Client: The target is 30S ribosomal protein S6 from Treponema pectinovorum: MRKYELMTIFPIEEDKFKTASDAVRAVLAKFGATVDKEESYGDRDLTYVINKNKRGRFLLLTVSANPAKISEIETQLKLTNNLLKWLFVKIEDEKNN

The starting antibody Fv, heavy chain (HC) and light chain (LC), is: VH: QVQLQQSGAELVKPGASVKLSCKASGYTDKFTIYQWVKQRPGQGLEWIGEIFDFFAQDNYNQKFKGKATLTVDTSSSTAYMQLSSLTSEDSAVYYCANPRSSEIYWGQGTTLTVSS VL: DVVMTQTPLSLPVSLGDQASISCRSSQSVLSSSGYRYLHWYLQKPGQSPKLLIYKHDQTISGVPDRFSGSGSGTDFTLKISRVEAEDLGVYFCSQELGDPYTFGGGTKLEIK

This is the structural model for those sequences.
């Protein structure tokens, strides 16, 4: 199990945000990943329109996941409705003191 | 302990360019957002734009396109704003900020003086 | 641009008084998600601004409960139930829905 940061971007409409963010958590759980921390980065304008969205809701997830499962998680995230954009970044222990 | 440290005051001539910096320290997260705000004496606050570390994501106030160029160096956790073709109207205190819904960290500001 | 108009420009008070600051936007700051993207900041002399209220009525962590925000449509109010010396400074509203994001002109809270 390794730690990752997963930035996710959703529509700002509450029903779309709730449905899509719940789907992301379900994908993570399906592959044995746990969400250790969630932090809202708020609603922000996007540099370009994504699926008819001018603004996005940014949610940072700190995730513990099996590195061997990351590719499968990414495949399922690509299929997740109303997940506008996402990025995994691996956390290195030396940067966390 | 999270801090945004801005570069020191600048005195420059009209027509020149200047590059202001904003160094983030004490962050544990890899994703950082830098906003830039201009404050002239007696004229309030103007939002210049924002840039994301690790994303190809930026937003500019249209008024500052062509005047300000925002960049970030991920390896040094430092954001930069270059101001070009300086005039006396560019004399101001410039702030960087890291906006989060639960906490906002602001730099101490950089005073830019453009004088002939 | 969305114009943010604050009143009053200066608000002299005694310690312990209630203070009320008004902010009016030239257009709605209500998003399709139902949130009003109107924020309140305090800038103390020689310091950078600090966020007090997010999305018109959400108090930021560490901000005393004597601060509250309210409003609807285009009219918003920041209230301080009992002014303390640490509350002195200039208060700004801002909007983060219209492009570009804009700030009010400020209200100076000062002791009589």
């Amino acid at each position: 199990m390794r730690k990752y940061e997963l930035m996710t971007i959703f529509p700002i409409e509450e029903d779309k945000f709730k449905t899509a963010s719940d789907a992301v958590r379900a994908v993570l759980a399906k592959f044995g990943a746990t969400v250790d921390k969630e932090e809202s980065y708020g609603d922000r304008d996007l540099t370009y329109v994504i699926n008819k969205n001018k603004r996005g809701r940014f949610l940072l997830l700190t995730v513990s996941a099996n590195p061997a499962k990351i590719s499968e998680i990414e495949t399922q995230l690509k299929l997740t409705n109303n997940l506008l954009k996402w990025l995994f970044v691996k956390i290195e222990d030396e940067k966390n003191n | 302990q999270v801090q945004l440290q801005q570069s020191g005051a600048e005195l420059v001539k009209p027509g020149a360019s200047v590059k202001l910096s904003c160094k983030a320290s004490g962050y544990t997260d890899k994703f950082t957002i830098y906003q830039w705000v201009k404050q002239r004496p007696g004229q309030g606050l103007e939002w210049i734009g924002e840039i994301f570390d690790f994303f190809a994501q930026d937003n500019y106030n249209q008024k500052f396109k062509g005047k300000a160029t925002l960049t970030v160096d991920t390896s040094s956790s430092t954001a930069y704003m270059q101001l070009s073709s300086l005039t006396s109207e560019d004399s101001a205190v410039y702030y960087c900020a890291n906006p989060r819904s639960s906490e906002i960290y602001w730099g101490q500001g950089t005073t830019l003086t453009v004088s002939s | 641009d969305v114009v943010m108009t604050q009143t009053p420009l200066s608000l002299p008070v005694s310690l312990g008084d209630q203070a009320s600051i008004s902010c009016r936007s030239s257009q709605s700051v209500l998003s399709s998600s139902g949130y009003r993207y109107l924020h309140w900041y305090l800038q103390k002399p020689g310091q950078s601004p600090k966020l007090l209220i997010y999305k018109h009525d959400q108090t930021i962590s560490g901000v005393p409960d004597r601060f509250s925000g309210s409003g609807s449509g285009t009219d918003f109010t920041l209230k301080i139930s009992r002014v303390e010396a640490e509350d002195l400074g200039v208060y700004f509203c801002s909007q983060e829905l219209g492009d570009p994001y804009t700030f009010g002109g400020g209200t100076k809270l000062e002791i009589k």

Consultant: Every structure and binding outcome here is computed rather than measured.

Client: Numbering each chain sequentially, the first mutant has aspartate in place of HC Phe31, serine in place of HC Asn59, threonine in place of LC Ser33 and leucine in place of LC Lys55. Tell me plainly whether that helps or harms binding.

Consultant: It harms predicted binding badly, leaving no reliable pose. HC Phe31 normally lies against the target's Glu5, Met7, Leu60, Leu87 and Val89. That largely greasy patch probably suits a charged aspartate poorly, though any of the four substitutions could contribute.

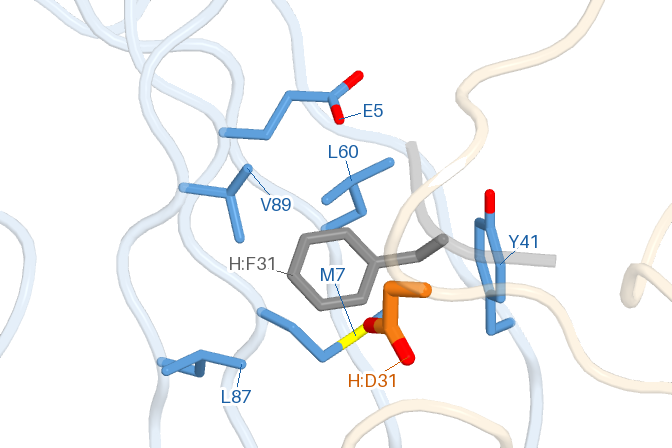
Aspartate in place of HC Phe31, overlaid on the parent's pose near target Met7, Leu60, Leu87 and Val89, with the old side chain gray, the new orange and target residues blue. Only one of the repeated predictions is pictured each time, with dashes for its possible hydrogen bonds; the description keeps to bonds found in a majority of the models.

Client: Would I regret ordering asparagine in place of HC Glu50 with isoleucine in place of LC Leu97?

Consultant: Probably; predicted binding gets far worse, with no dependable placement. HC Glu50 forms a salt bridge with target Arg44, whereas LC Leu97 only grazes target Arg55. Losing the charge pair seems the likelier cause, but it isn't isolated.

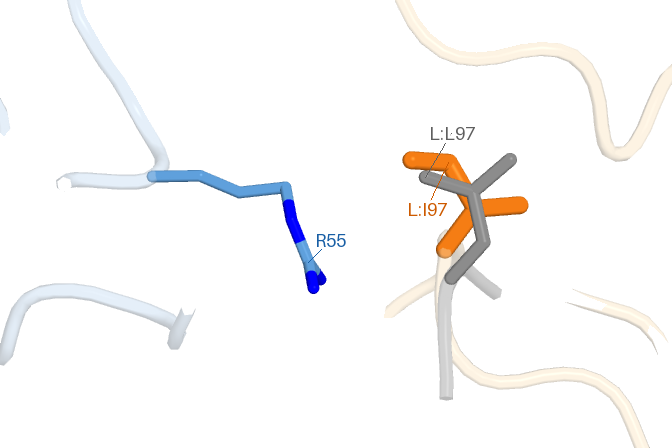
Isoleucine in place of LC Leu97, beside target Arg55.

Client: In your view, does alanine in place of HC Arg100 make the binder stick better?

Consultant: No, it makes modelled binding worse, and the pose becomes uncertain. The arginine pairs with target Glu39 and hydrogen-bonds to target Tyr41. Alanine has neither the charge nor the reach, which likely explains the loss.

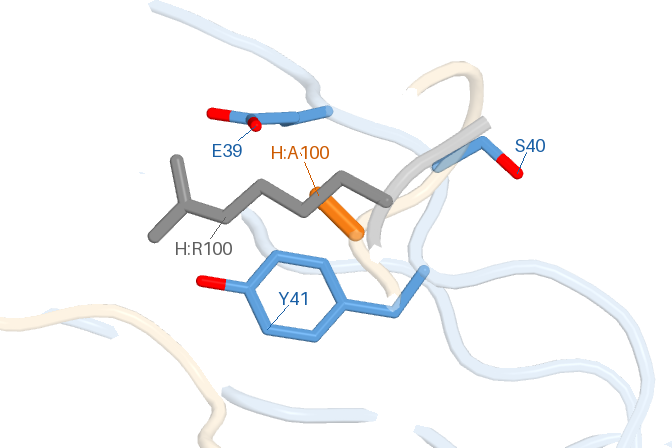
Alanine in place of HC Arg100, overlaid on the parent's pose near target Glu39 and Tyr41.

Client: Does lysine in place of HC Thr28 weaken binding?

Consultant: No, predicted binding looks unaffected. The threonine just brushes target Glu5 and Asn96, and lysine finds no lasting partner, so its charge apparently goes unused. The starting design remains the parent.

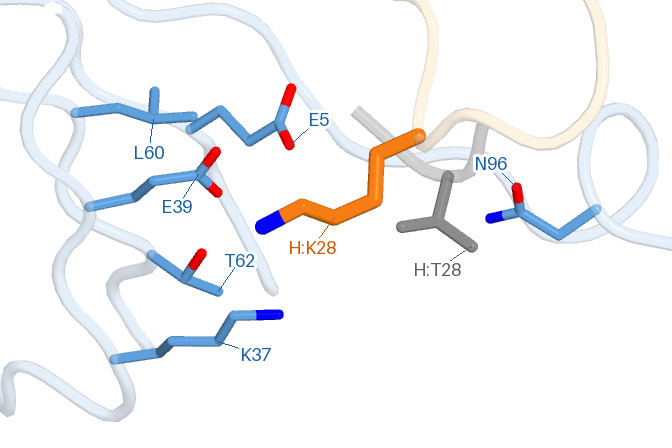
Lysine in place of HC Thr28, near target Glu5, Glu39 and Asn96.

Client: What's the binding outcome of asparagine in place of HC Asp58 with alanine in place of LC Ser32?

Consultant: A predicted reduction. HC residue 58 keeps its backbone hydrogen bond to target Thr47, and LC residue 32 skims the area around target Ile12 either way. The contacts don't explain the drop.

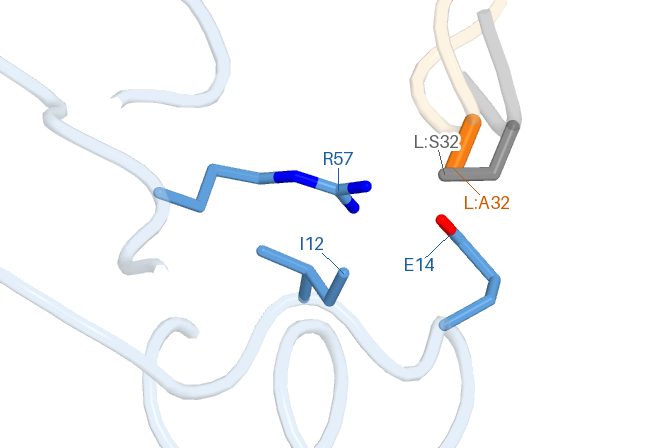
Alanine in place of LC Ser32, near target Ile12 and Glu14, with the parent overlaid on the new pose.

Client: Take serine in place of HC Asp29, histidine in place of HC Lys30, valine in place of HC Ile33 and arginine in place of LC Pro100. Does that help or harm?

Consultant: It helps predicted binding, and this mutant becomes the parent. HC Asp29 sits close to two other acids, target Glu5 and Glu39; serine removes that charge and hydrogen-bonds to Glu5. HC His30 keeps lysine's backbone bond to Glu5, adds another hydrogen bond to it, and rests on target Ile91 as well as Val89. HC Val33 still meets target Tyr41, now joined by HC Phe52, while LC Arg100 just reaches target Asp45. Trading repulsion for hydrogen bonds is a plausible reason, but the four substitutions share the credit.

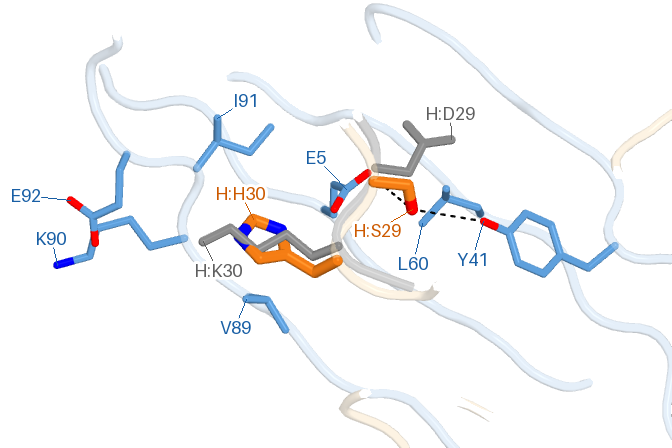
Histidine in place of HC Lys30 and serine in place of HC Asp29, near target Glu5, Val89 and Ile91.

Client: Is glutamine in place of HC Phe31 something I'd regret ordering?

Consultant: Probably; computed binding gets far worse. Glutamine hydrogen-bonds to the backbone of target Glu5 and Leu87, but gives up the ring's contacts with Met7, Tyr41 and Leu60. HC His30 also loses its bonds to Glu5. New polar contacts, including ones from HC Arg100 and Ser101, apparently cannot replace that hydrophobic packing.

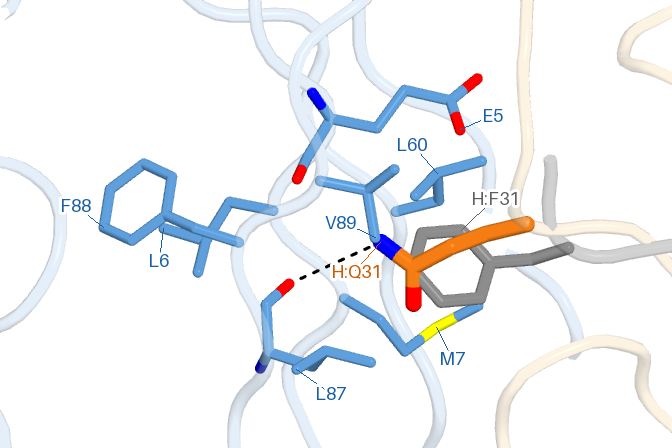
Glutamine in place of HC Phe31, among target Glu5, Met7, Leu87 and Val89.

Client: Does leucine in place of HC Phe31, with tyrosine in place of HC Gln57, make it stick better?

Consultant: No, predicted binding is much worse, and no convincing pose emerges. HC Gln57 hydrogen-bonds to target Thr47 and to the backbone at Asp45 and Thr47. Bulky tyrosine may disrupt those bonds, and leucine may cover less than the phenylalanine ring; the effects can't be separated.

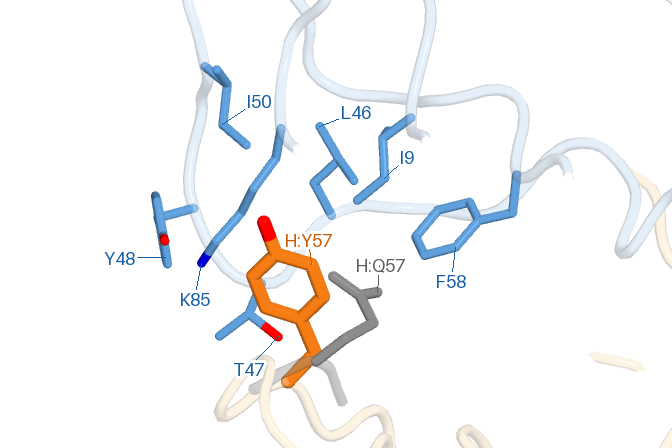
Tyrosine in place of HC Gln57, near target Leu46, Thr47 and Phe58.

Client: Does isoleucine in place of HC Val33, with phenylalanine in place of HC Arg100, weaken binding?

Consultant: Yes, it is predicted to. Isoleucine keeps contact with target Tyr41 and adds Arg44, but phenylalanine forfeits the salt bridge to target Glu39 and gains nothing steady. HC Phe54 also leaves target Val89. Given the alanine result, the missing arginine is the main suspect.

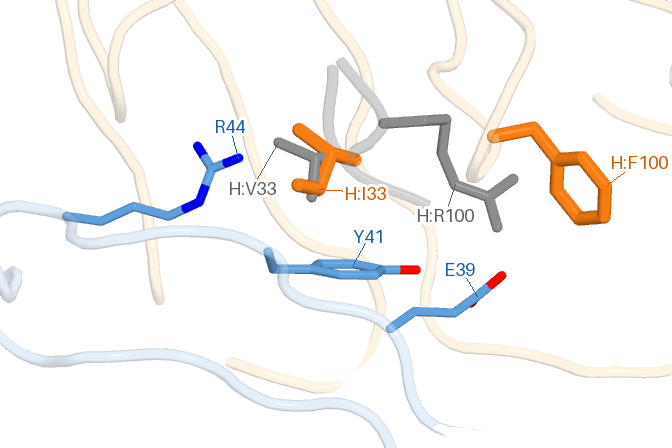
Isoleucine in place of HC Val33 and phenylalanine in place of HC Arg100, near target Glu39, Tyr41 and Arg44.

Client: What's the outcome of proline in place of HC Phe31?

Consultant: A reduction in modelled binding. Proline holds none of the ring's contacts, and the binder shifts. HC Thr32 picks up target Tyr41 and HC Phe52 reaches target Met7, perhaps partly compensating, but HC His30 loses target Ile91 and HC Phe55 loses target Phe58.

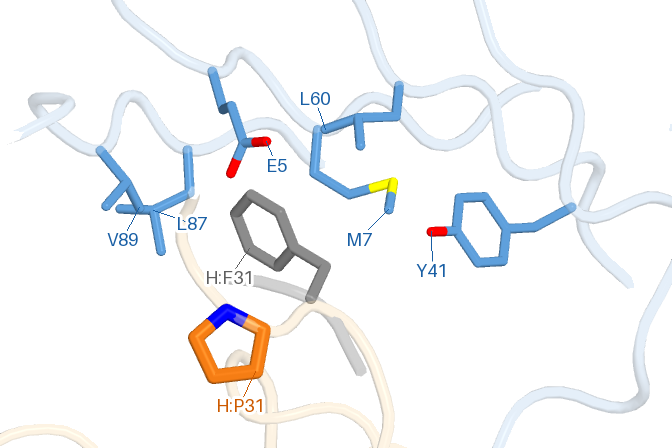
Proline in place of HC Phe31, near target Met7, Tyr41 and Leu87.

Client: Consider arginine in place of HC Phe52, tyrosine in place of HC Phe54, asparagine in place of HC Asp58 and glycine in place of HC Asn59. Plainly, help or harm?

Consultant: Severe predicted harm, with no trustworthy pose. In the parent, HC Phe52 nestles among target Tyr41, Arg44 and Phe58, HC Phe54 touches target Val89, and HC Asp58 bonds to target Thr47. An arginine beside Arg44 could be repelled, and glycine could loosen the loop, but no single cause is established.

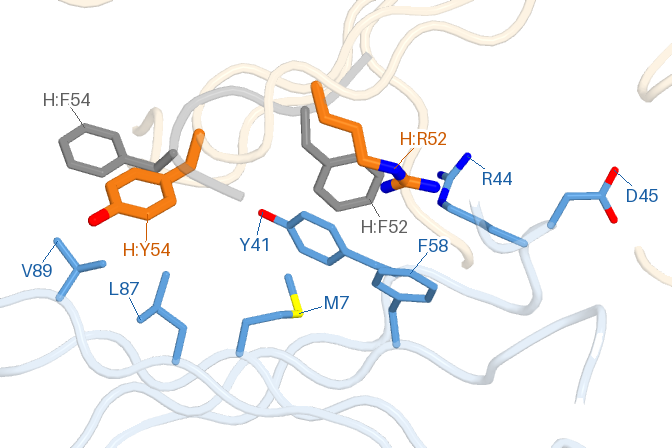
Arginine in place of HC Phe52 and tyrosine in place of HC Phe54, near target Tyr41, Arg44, Phe58 and Val89.

Client: Would I regret threonine in place of HC Ser101?

Consultant: Probably; binding is expected to get worse. Serine lightly touches target Glu39 and Ser40, threonine only Glu39. Such faint contacts offer no clear explanation.

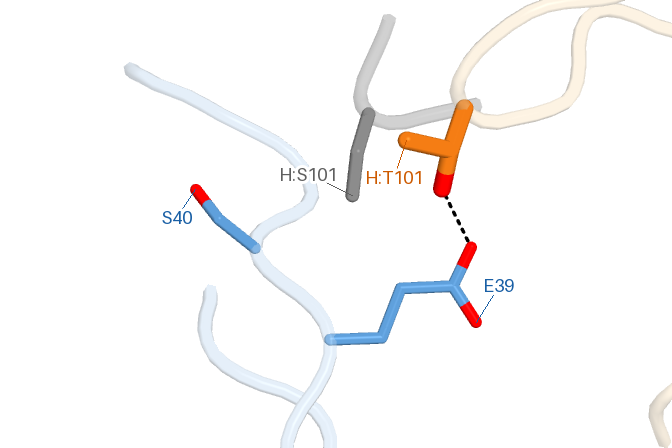
Threonine in place of HC Ser101, beside target Glu39 and Ser40.

Client: Would the binder stick better with threonine in place of HC Val33 and aspartate in place of LC Tyr101?

Consultant: No, computed binding is far worse, and the complex can't be placed reliably. HC Val33 leans on target Tyr41, while LC Tyr101 scarcely meets target Arg44. Added polarity may spoil the packing, or losing the tyrosine may unsettle the antibody's own loops; both are conjecture.

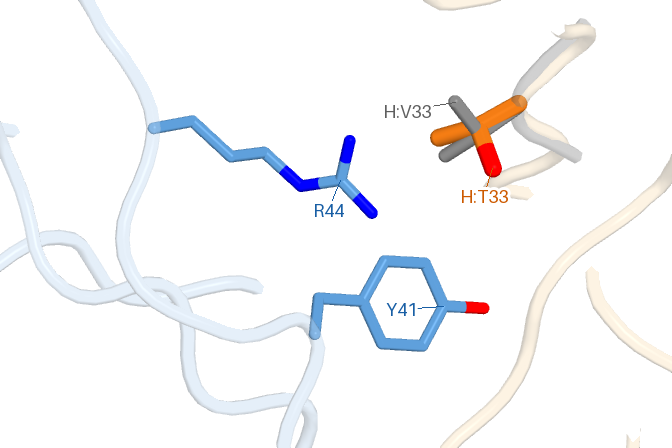
Threonine in place of HC Val33, near target Tyr41 and Arg44.

Client: Now isoleucine in place of HC Phe31, glutamate in place of HC Phe55, asparagine in place of HC Gln57 and histidine in place of HC Arg100. Does that weaken binding?

Consultant: Yes, greatly, in the prediction, and the pose moves. Isoleucine keeps target Met7, Leu87 and Val89 but misses Glu5, Tyr41 and Leu60. Glutamate brings a charge against nonpolar target Ile9 and Phe58, asparagine lacks glutamine's bonds to target Thr47, and histidine drops the salt bridge to target Glu39. These costs probably accumulate.

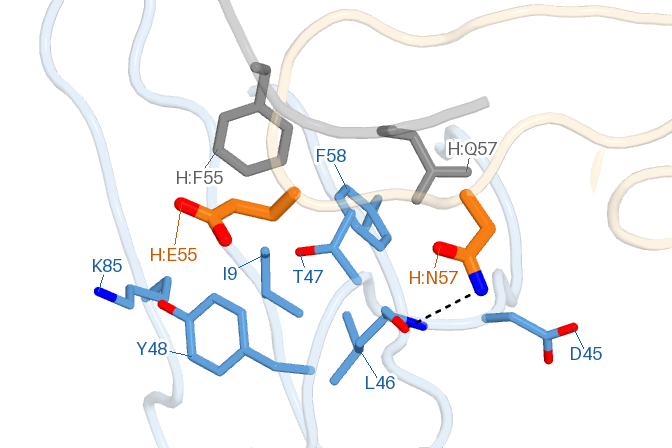
Glutamate in place of HC Phe55 and asparagine in place of HC Gln57, near target Ile9, Asp45, Thr47 and Phe58, with the parent overlaid on the new pose.

Client: What's the binding outcome of asparagine in place of LC Asp99?

Consultant: A computed reduction. The aspartate marginally contacts target Asp45 and Arg55, while asparagine settles against target Arg44. Losing a negative charge near those arginines may be the cost, though the evidence is thin.

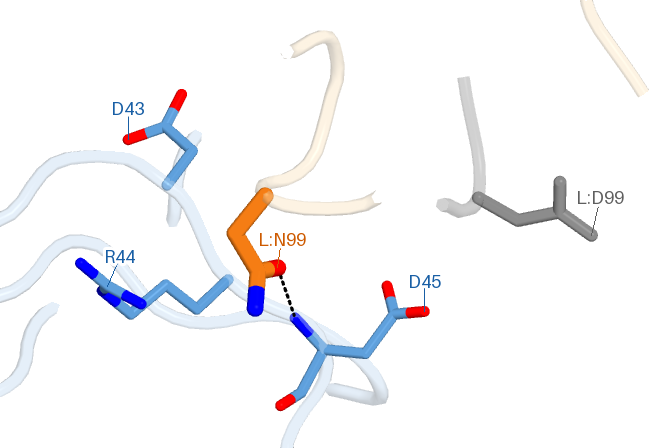
Asparagine in place of LC Asp99, near target Arg44 and Asp45, with the parent overlaid on the new pose.

Client: Tell me plainly whether leucine in place of HC Phe55 helps or harms.

Consultant: It helps predicted binding, so this becomes the parent. Phenylalanine contacts target Met7, Ile9, Phe58, Lys85 and Leu87, whereas leucine here retains only Phe58. The contacts alone don't account for the gain; a smaller hydrophobic side chain may simply fit more comfortably.

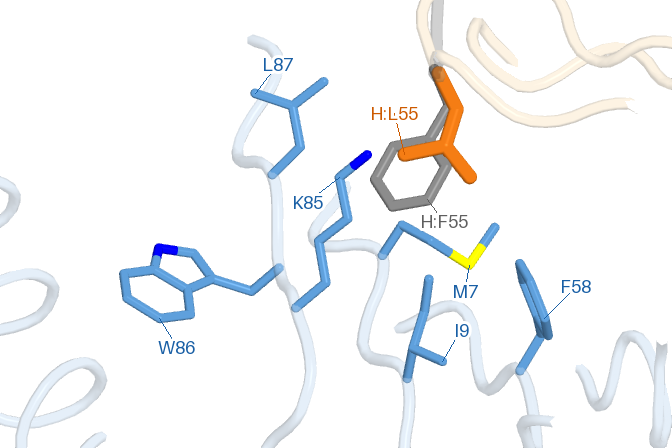
Leucine in place of HC Phe55, among target Met7, Ile9, Phe58 and Leu87.

Client: Would I regret ordering glutamate in place of HC Ala56 with serine in place of LC Asp57?

Consultant: No, predicted binding improves, and both carry into the new parent. HC residue 56 only grazes target Thr47 and Lys85 before and after, and LC residue 57 has no stable contact either way. The gains appear elsewhere: HC Leu55's backbone bonds to target Lys85, HC Glu50 presses against target Arg44, and LC Tyr35 hydrogen-bonds to target Glu14. Glutamate may attract Lys85, but neither substitution is tested alone.

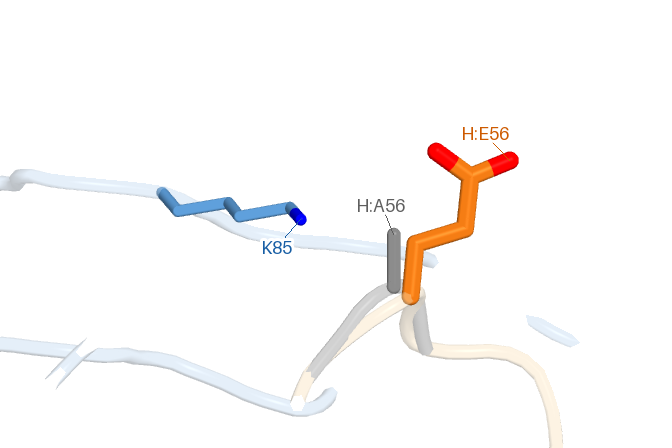
Glutamate in place of HC Ala56, beside target Lys85.

Client: Does tyrosine in place of HC Leu55 make the binder stick better?

Consultant: No, it makes modelled binding worse. In this parent, leucine contacts target Met7, Phe58 and Leu87. Tyrosine lies against Ile9, Phe58 and Lys85 instead, without the backbone bond to Lys85. HC Asp58 loses a hydrogen bond to target Thr47, and HC Glu50 and Asn59 lose packing. Since leucine also outperforms phenylalanine, a ring may be too bulky here.

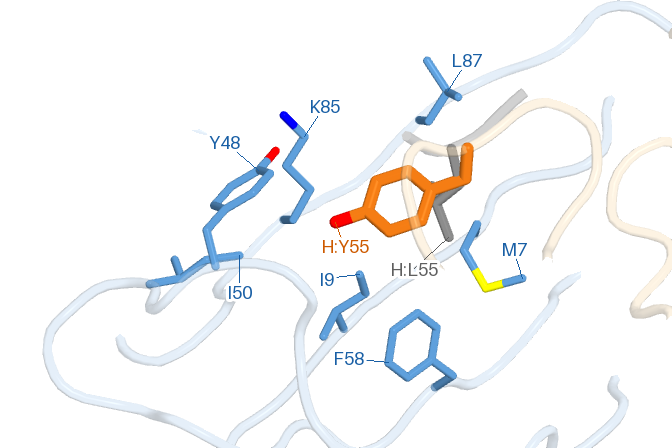
Tyrosine in place of HC Leu55, near target Ile9, Phe58 and Lys85.

Client: Which design is best overall?

Consultant: The one carrying HC Ser29, His30, Val33, Leu55 and Glu56, with LC Ser57 and Arg100. It has a confidently modelled interface and is predicted to bind far better than the start: VH: QVQLQQSGAELVKPGASVKLSCKASGYTSHFTVYQWVKQRPGQGLEWIGEIFDFLEQDNYNQKFKGKATLTVDTSSSTAYMQLSSLTSEDSAVYYCANPRSSEIYWGQGTTLTVSS VL: DVVMTQTPLSLPVSLGDQASISCRSSQSVLSSSGYRYLHWYLQKPGQSPKLLIYKHSQTISGVPDRFSGSGSGTDFTLKISRVEAEDLGVYFCSQELGDRYTFGGGTKLEIK

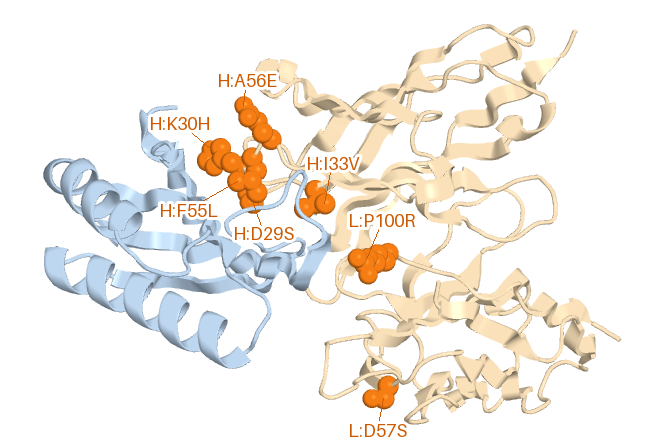
The whole final complex, target pale blue and binder pale orange, with side chains that differ from the start as orange spheres.

Client: So what does this target want from a binder?

Consultant: The predictions favor a hydrophobic center with matched polar contacts around it. They prefer phenylalanine at HC 31, covering target Met7, Leu60, Leu87 and Val89, but leucine over either ring tried at HC 55, beside target Phe58. HC Val33 and Phe52 add packing on target Tyr41.

Around that center, they favor neutral hydrogen-bonding side chains at HC 29 and 30, facing target Glu5, although those arrive within a group. Arginine at HC 100 for target Glu39, serine at HC 101 and aspartate at LC 99 each have support from a single substitution; in the final model, that aspartate pairs with target Arg55, and LC Arg100 with target Asp45. The case for HC Glu50 opposite target Arg44, and HC Gln57 and Asp58 at target Thr47, rests on contacts and combined mutants.

The predictions argue against polar residues or proline at HC 31, aromatic bulk at HC 55, and neutralizing the salt-bridge partners. More tentatively, they disfavor an acid at HC 29 beside the target's glutamates, or a positive charge at HC 52 beside its Arg44.